Binder mutations at the surface of TFB5

The target was general transcription and DNA repair factor IIH subunit TFB5.

Target sequence: MVNVLKGVLVECDPAMKQFLLYLDETSALGKKFIIQDLDDTHVFILAEVVQILQERVGELMDQNSFPITQK

Starting minibinder, 76 residues: SALASIARQMLDAIFLWAARESSYERKLRLIRRITEGIELYIRMASPHARIILRRIRREAMREARRLERKVAAENQ

None of these binders was made or tested; all structures and binding effects were predicted.

Round 1 introduced p.Trp17Asn into the binder's first helix, where Trp17 lay against target Leu9 and His42 and hydrogen-bonded to target Glu11 and His42. The predicted effect was a far looser hold than that of the starting design, which remained the current lead. The variant could not be placed reliably on the target, probably because a small amide could not replace the broad indole ring.

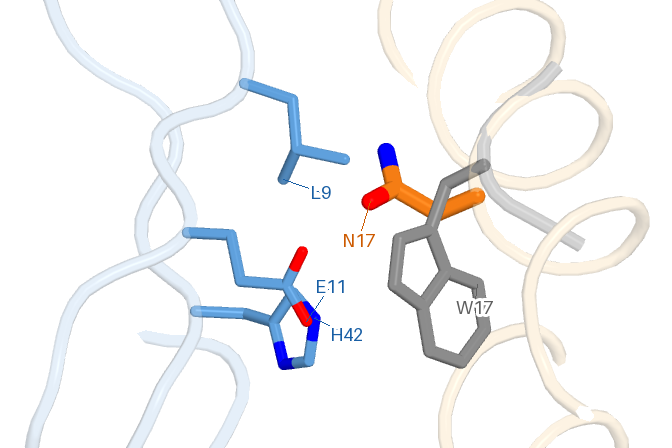
The p.Trp17Asn mutation is overlaid on the earlier pose, with the old side chain gray, the new one orange, and target Leu9, Glu11 and His42 blue. Dashes in these pictures mark polar contacts in a single prediction; the text goes by what most predictions agree on, which may be fewer bonds.

Round 2 made p.Leu40Arg in the second helix, where Leu40 had no stable contact with the target. This was predicted to be a poorer binder than the current lead. Its binding position was uncertain, and the contacts did not explain the loss.

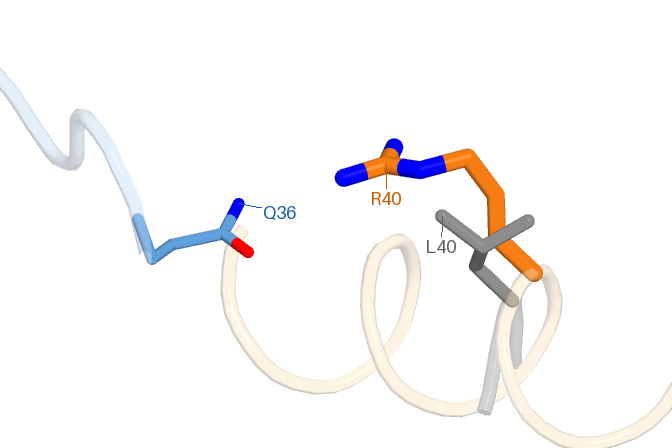
The p.Leu40Arg mutation is shown with target Gln36.

Round 3 evaluated p.Arg26Tyr, replacing a second-helix arginine that grazed target Glu11 and His42. The result was modelled as a much looser binder than the current lead. No dependable complex emerged, but positive charge near Glu11 may have mattered more than the light contact suggested.

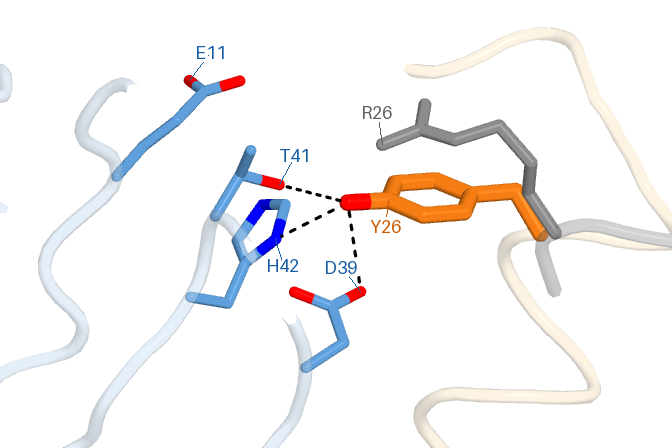
The p.Arg26Tyr mutation is shown with target Glu11, Asp39, Thr41 and His42.

Round 4 combined p.Arg26Thr + p.Leu30Tyr, changing the same arginine and a leucine one turn along that rested on target Leu38 and His42. In the prediction, the variant looked like a worse binder than the current lead. Its placement was unresolved; lost charge, added bulk or both could have been responsible.

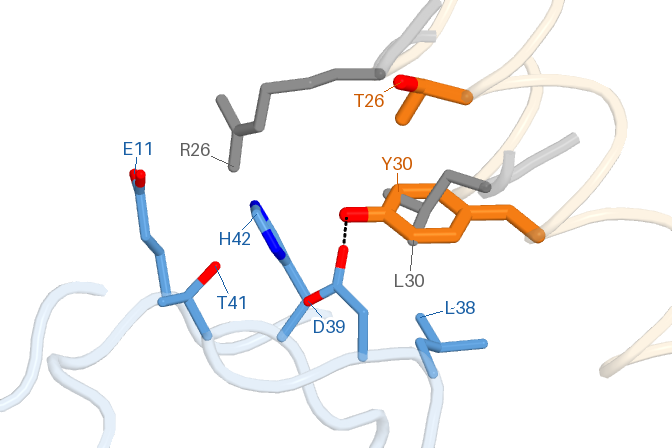
The p.Arg26Thr + p.Leu30Tyr pair appears with target Glu11, Leu38 and His42.

Round 5 changed that leucine alone, with p.Leu30His. Compared with the current lead, this produced looser computed binding. No trustworthy arrangement was found, but a polar ring plausibly suited the nonpolar side chain of target Leu38 less well than leucine had.

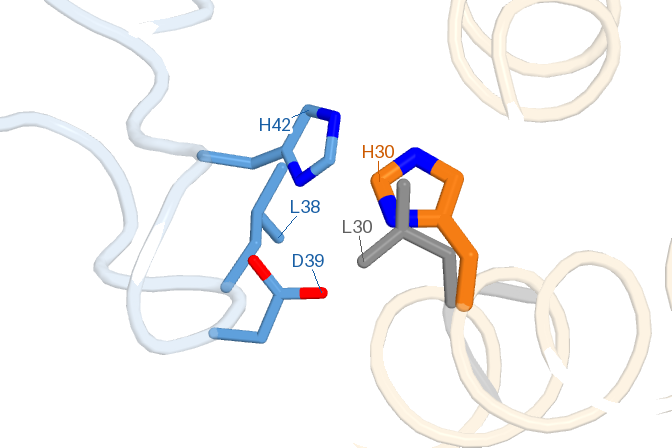
The p.Leu30His mutation is overlaid on the earlier pose beside target Leu38, Asp39 and His42.

Round 6 paired p.Ile6Ser + p.Arg33Ser. Ile6 of the first helix touched target Leu5 and Ile35, while Arg33 of the second lay along target Leu38 and hydrogen-bonded to the backbone of target Asp37. Against the current lead, the variant ranked lower for predicted binding. Its contacts were uncertain. Serine was probably too short to stand in for either residue, though the effects were not separated.

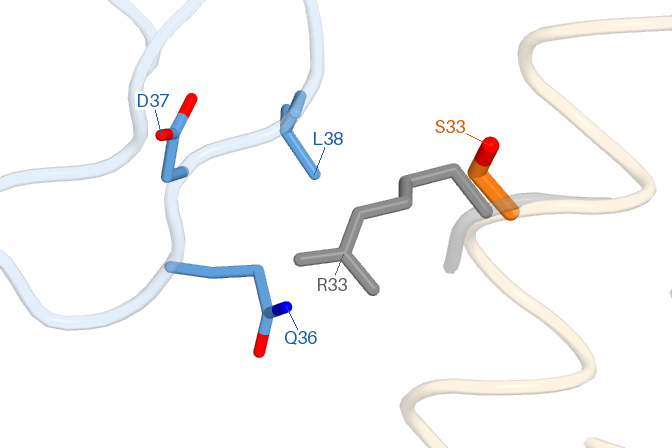
The p.Arg33Ser mutation is overlaid on the earlier pose beside target Gln36, Asp37 and Leu38.

Round 7 introduced p.Gly37Ala into the second helix, where Gly37 made no lasting target contact. The predicted effect was a far tighter hold, and this variant became the current lead. The new methyl group rested against target Gln36, while binder Ile14 eased away from target Leu9. Alanine may have filled a small gap and also steadied the helix, since it favors helical structure more than glycine does.

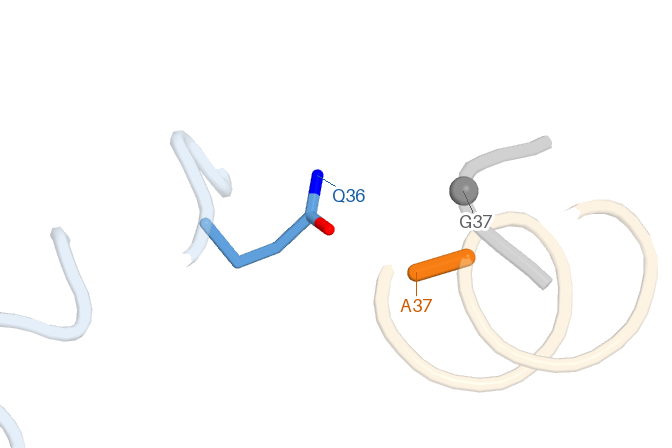
The p.Gly37Ala mutation is shown with target Gln36.

Round 8 made p.Tyr41Phe one turn farther along, where Tyr41 hydrogen-bonded to target Gln36. This was expected to be a much poorer binder than the current lead. Phenylalanine only brushed Gln36. Since the mutation removed nothing but a hydroxyl group, the lost hydrogen bond was the likely cause.

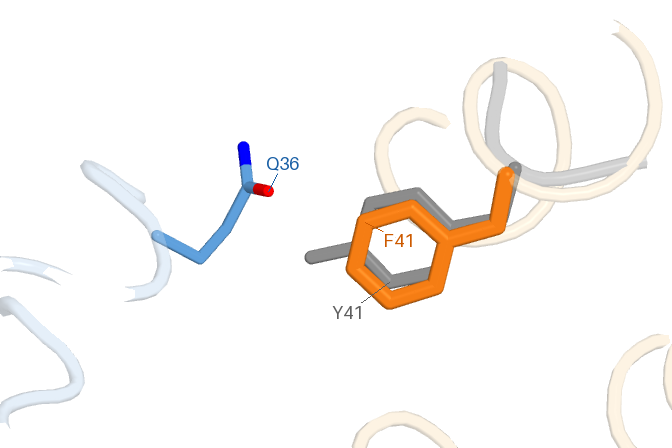
The p.Tyr41Phe mutation appears with target Gln36, the earlier binder overlaid on the new pose.

Round 9 evaluated p.Ile14Tyr + p.Leu16Asp in the first helix, where Ile14 skimmed target Leu9 and Leu16 had no consistent target partner. The result was modelled as a tighter binder than the current lead and replaced it, carrying both mutations forward with Ala37. Tyr14 still only skimmed Leu9, and Asp16 found no steady partner. Elsewhere, binder Trp17 gained packing against target Glu11 and binder Ile34 against target Leu38, while binder Ile6 lost target Leu5. A subtle resettling of the helices may explain the gain, which could not be credited to either mutation alone.

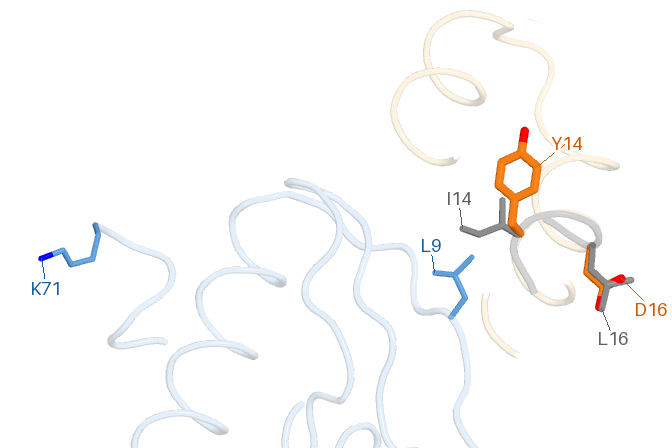
The p.Ile14Tyr + p.Leu16Asp pair appears with target Leu9 and Lys71.

Round 10 combined p.Arg29Val + p.Arg33Tyr in the second helix. Arg29 lightly touched target Asp39, and Arg33 now lay across target Leu38 and Asp39, hydrogen-bonding to the Leu38 backbone. In the prediction, the variant looked like a far worse binder than the current lead. It had no well-defined placement, perhaps because it gave up both the backbone bond and positive charge beside an acidic stretch.

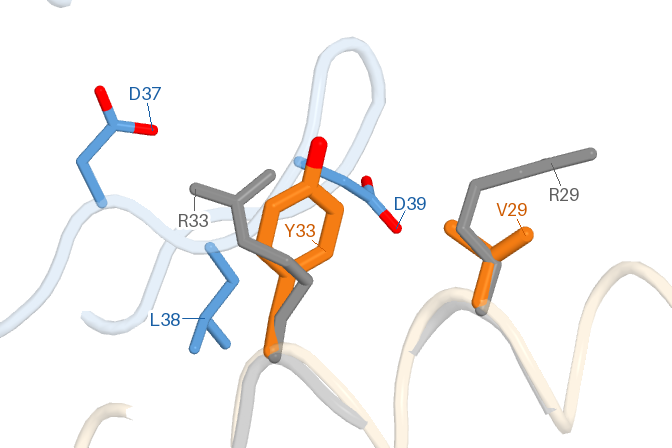
The p.Arg29Val + p.Arg33Tyr pair is overlaid on the earlier pose beside target Asp37, Leu38 and Asp39.

Round 11 paired p.Gln9Leu + p.Trp17Phe in the first helix. Gln9 hydrogen-bonded to the backbone of target Leu5 and Gly7 and leaned on target Phe44; Trp17 engaged target Leu9, Glu11 and His42. Compared with the current lead, this produced much looser computed binding. The complex could not be modelled with confidence. Neither new side chain can donate a hydrogen bond, so either may have contributed.

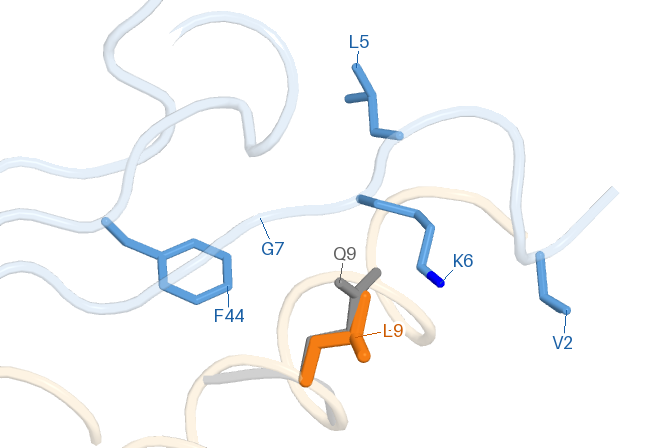
The p.Gln9Leu mutation is overlaid on the earlier pose beside target Leu5, Gly7 and Phe44.

Round 12 tried p.Trp17Glu + p.Arg33Lys, replacing the indole at target Leu9, Glu11 and His42 and the arginine at target Leu38 and Asp39. Against the current lead, the variant ranked lower for predicted binding. Binder Glu17 still touched Leu9 and hydrogen-bonded to His42, but put negative charge near Glu11. Binder Lys33 reached Leu38 without the backbone bond or the Asp39 contact, and binder Ile6 picked up target Phe44. Charge repulsion and lost hydrogen bonds were both plausible costs.

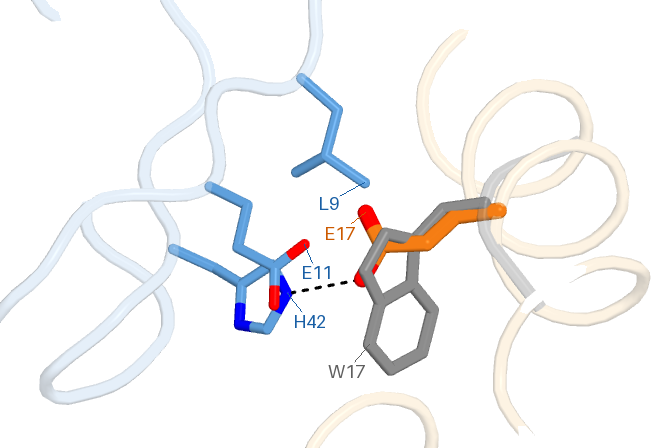
The p.Trp17Glu mutation is shown with target Leu9, Glu11 and His42.

Round 13 introduced p.Arg26Lys + p.Arg33Glu. In the current lead, Arg26 formed a salt bridge with target Glu11, and Arg33 held the backbone of target Leu38. The predicted effect was a far looser hold. No reliable binding mode appeared. Reversing a charge beside target Asp37 and Asp39 seemed the harsher change, although the lysine could also have contributed.

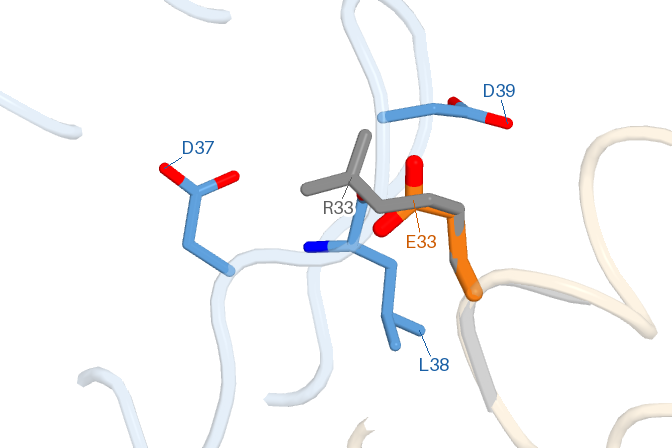
The p.Arg33Glu mutation is overlaid on the earlier pose beside target Asp37, Leu38 and Asp39.

Round 14 made p.Met10Glu + p.Leu30Arg. Met10 of the first helix nestled against target Gln36 and Phe44, and binder Leu30 against target Leu38 and His42. This was expected to be a much poorer binder than the current lead. Its position on the target was unclear; burying charge at either formerly nonpolar site was probably costly.

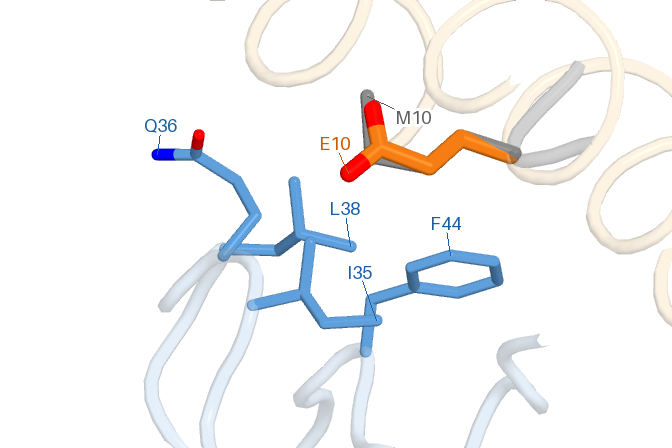
The p.Met10Glu mutation is overlaid on the earlier pose beside target Ile35, Gln36, Leu38 and Phe44.

Round 15 evaluated p.Arg29Lys, at the arginine that just reached target Asp39. The result was modelled as about as tight a binder as the current lead, which was kept. Lys29 pressed against Asp39 and formed a salt bridge with target Asp40. These contacts brought no clear gain, perhaps because arginine had already supplied the same charge.

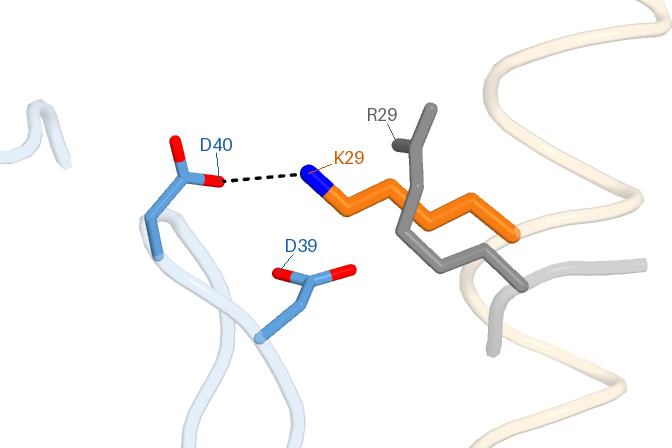
The p.Arg29Lys mutation is shown with target Asp39 and Asp40.

Round 16 combined p.Gln9Trp + p.Arg33Tyr. Gln9 had bonded to the target backbone at Leu5 and Gly7, and Arg33 at Leu38. In the prediction, the variant looked like a far worse binder than the current lead. It lacked a credible placement. The bulky rings presumably could not reproduce those bonds, though each mutation's share was unknown.

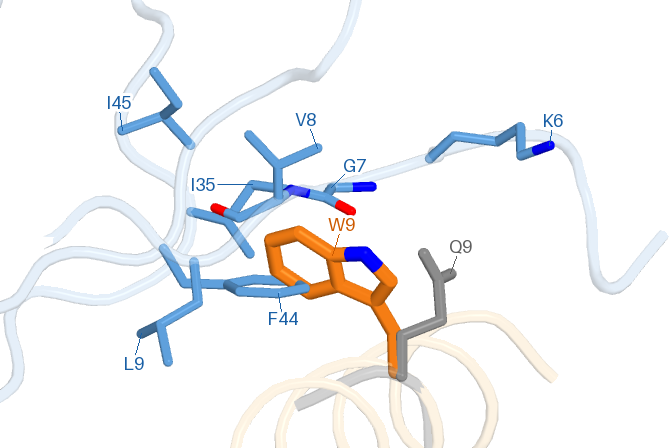
The p.Gln9Trp mutation is overlaid on the earlier pose beside target Lys6, Gly7, Ile35 and Phe44.

Round 17 tried p.Tyr41Ile, at the tyrosine hydrogen-bonded to target Gln36. Compared with the current lead, this produced much looser computed binding. Ile41 made no persistent target contact, and binder Ile6, Gln9 and Ala13 lost their packing against target Ile35, Phe44 and Leu9, respectively. Together with the phenylalanine variant, this suggested that nonpolar bulk could not replace the hydroxyl.

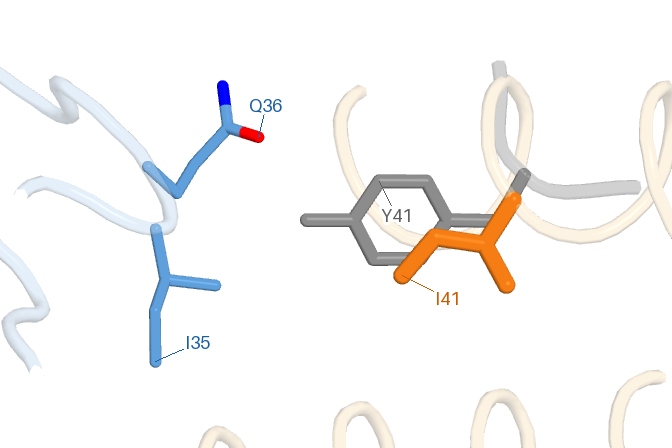
The p.Tyr41Ile mutation is shown with target Ile35 and Gln36.

Round 18 made p.Gln9Ile alone, removing the amide that bonded to target Leu5 and Gly7 beside Phe44. Against the current lead, the variant ranked far lower for predicted binding. Its contacts could not be established. Like leucine and tryptophan here, isoleucine probably could not satisfy the target's backbone as glutamine had.

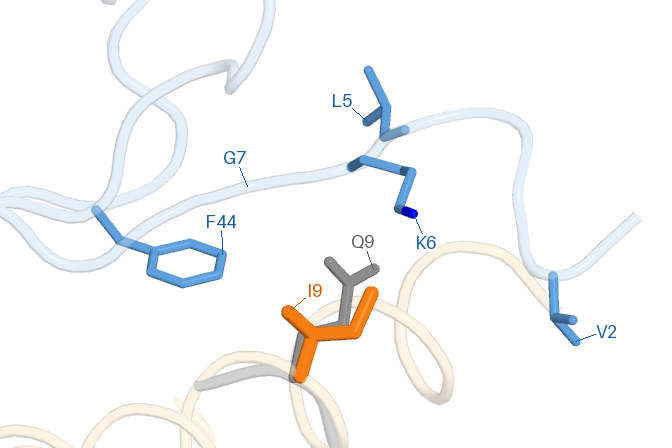
The p.Gln9Ile mutation is overlaid on the earlier pose beside target Leu5, Gly7 and Phe44.

Round 19 introduced p.Tyr14Phe, where Tyr14 made glancing contact with target Leu9. The predicted hold was neither appreciably tighter nor looser, and the current lead stayed. Phe14 touched Leu9 just as lightly, suggesting that this hydroxyl contributed little.

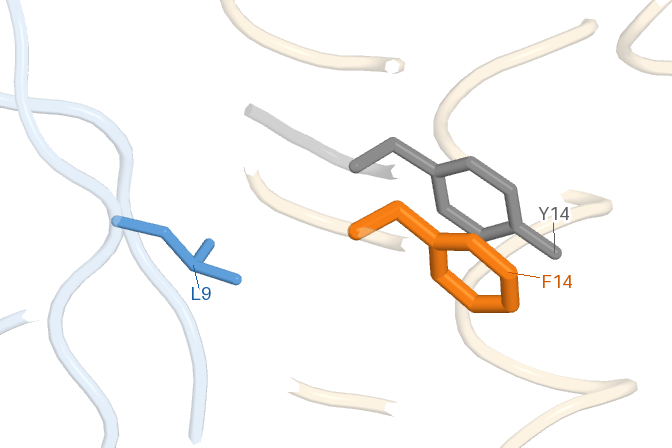
The p.Tyr14Phe mutation is shown with target Leu9.

The best design overall came from round 9. It carried p.Ile14Tyr + p.Leu16Asp + p.Gly37Ala, had a confidently modelled interface, and ranked far above the start for predicted binding.

Final sequence: SALASIARQMLDAYFDWAARESSYERKLRLIRRITEAIELYIRMASPHARIILRRIRREAMREARRLERKVAAENQ

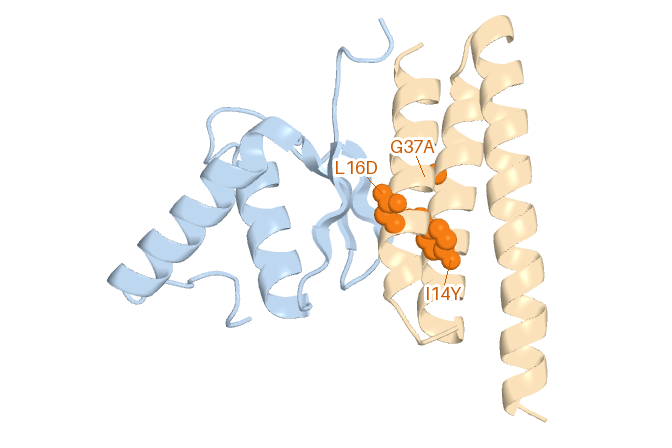
The final complex shows the target in pale blue and the binder in pale orange, with side chains that differ from the start as orange spheres.

On the binder's first helix, the predictions favored glutamine at position 9 to hydrogen-bond to the target backbone, and tryptophan at 17 to combine packing and hydrogen bonding around target Leu9, Glu11 and His42. Binder Ile6, Met10 and Ala13 supplied nonpolar packing, though none was varied alone. On the second helix, they favored arginine at 26 near target Glu11, leucine at 30 against target Leu38, and alanine at 37 and tyrosine at 41 against target Gln36. Arginine at 33 also appeared suited to the target's backbone and nearby acids, but was only changed alongside other residues.

Binder position 14 accepted tyrosine or phenylalanine, and position 29 arginine or lysine. The predictions argued against glycine at 37, against removing the hydrogen-bonding groups at 9 and 41, and against giving up the indole at 17. Less directly, they disfavored charge at the nonpolar positions 10 and 30, and acidic side chains at 17 and 33, which faced the target's own acids.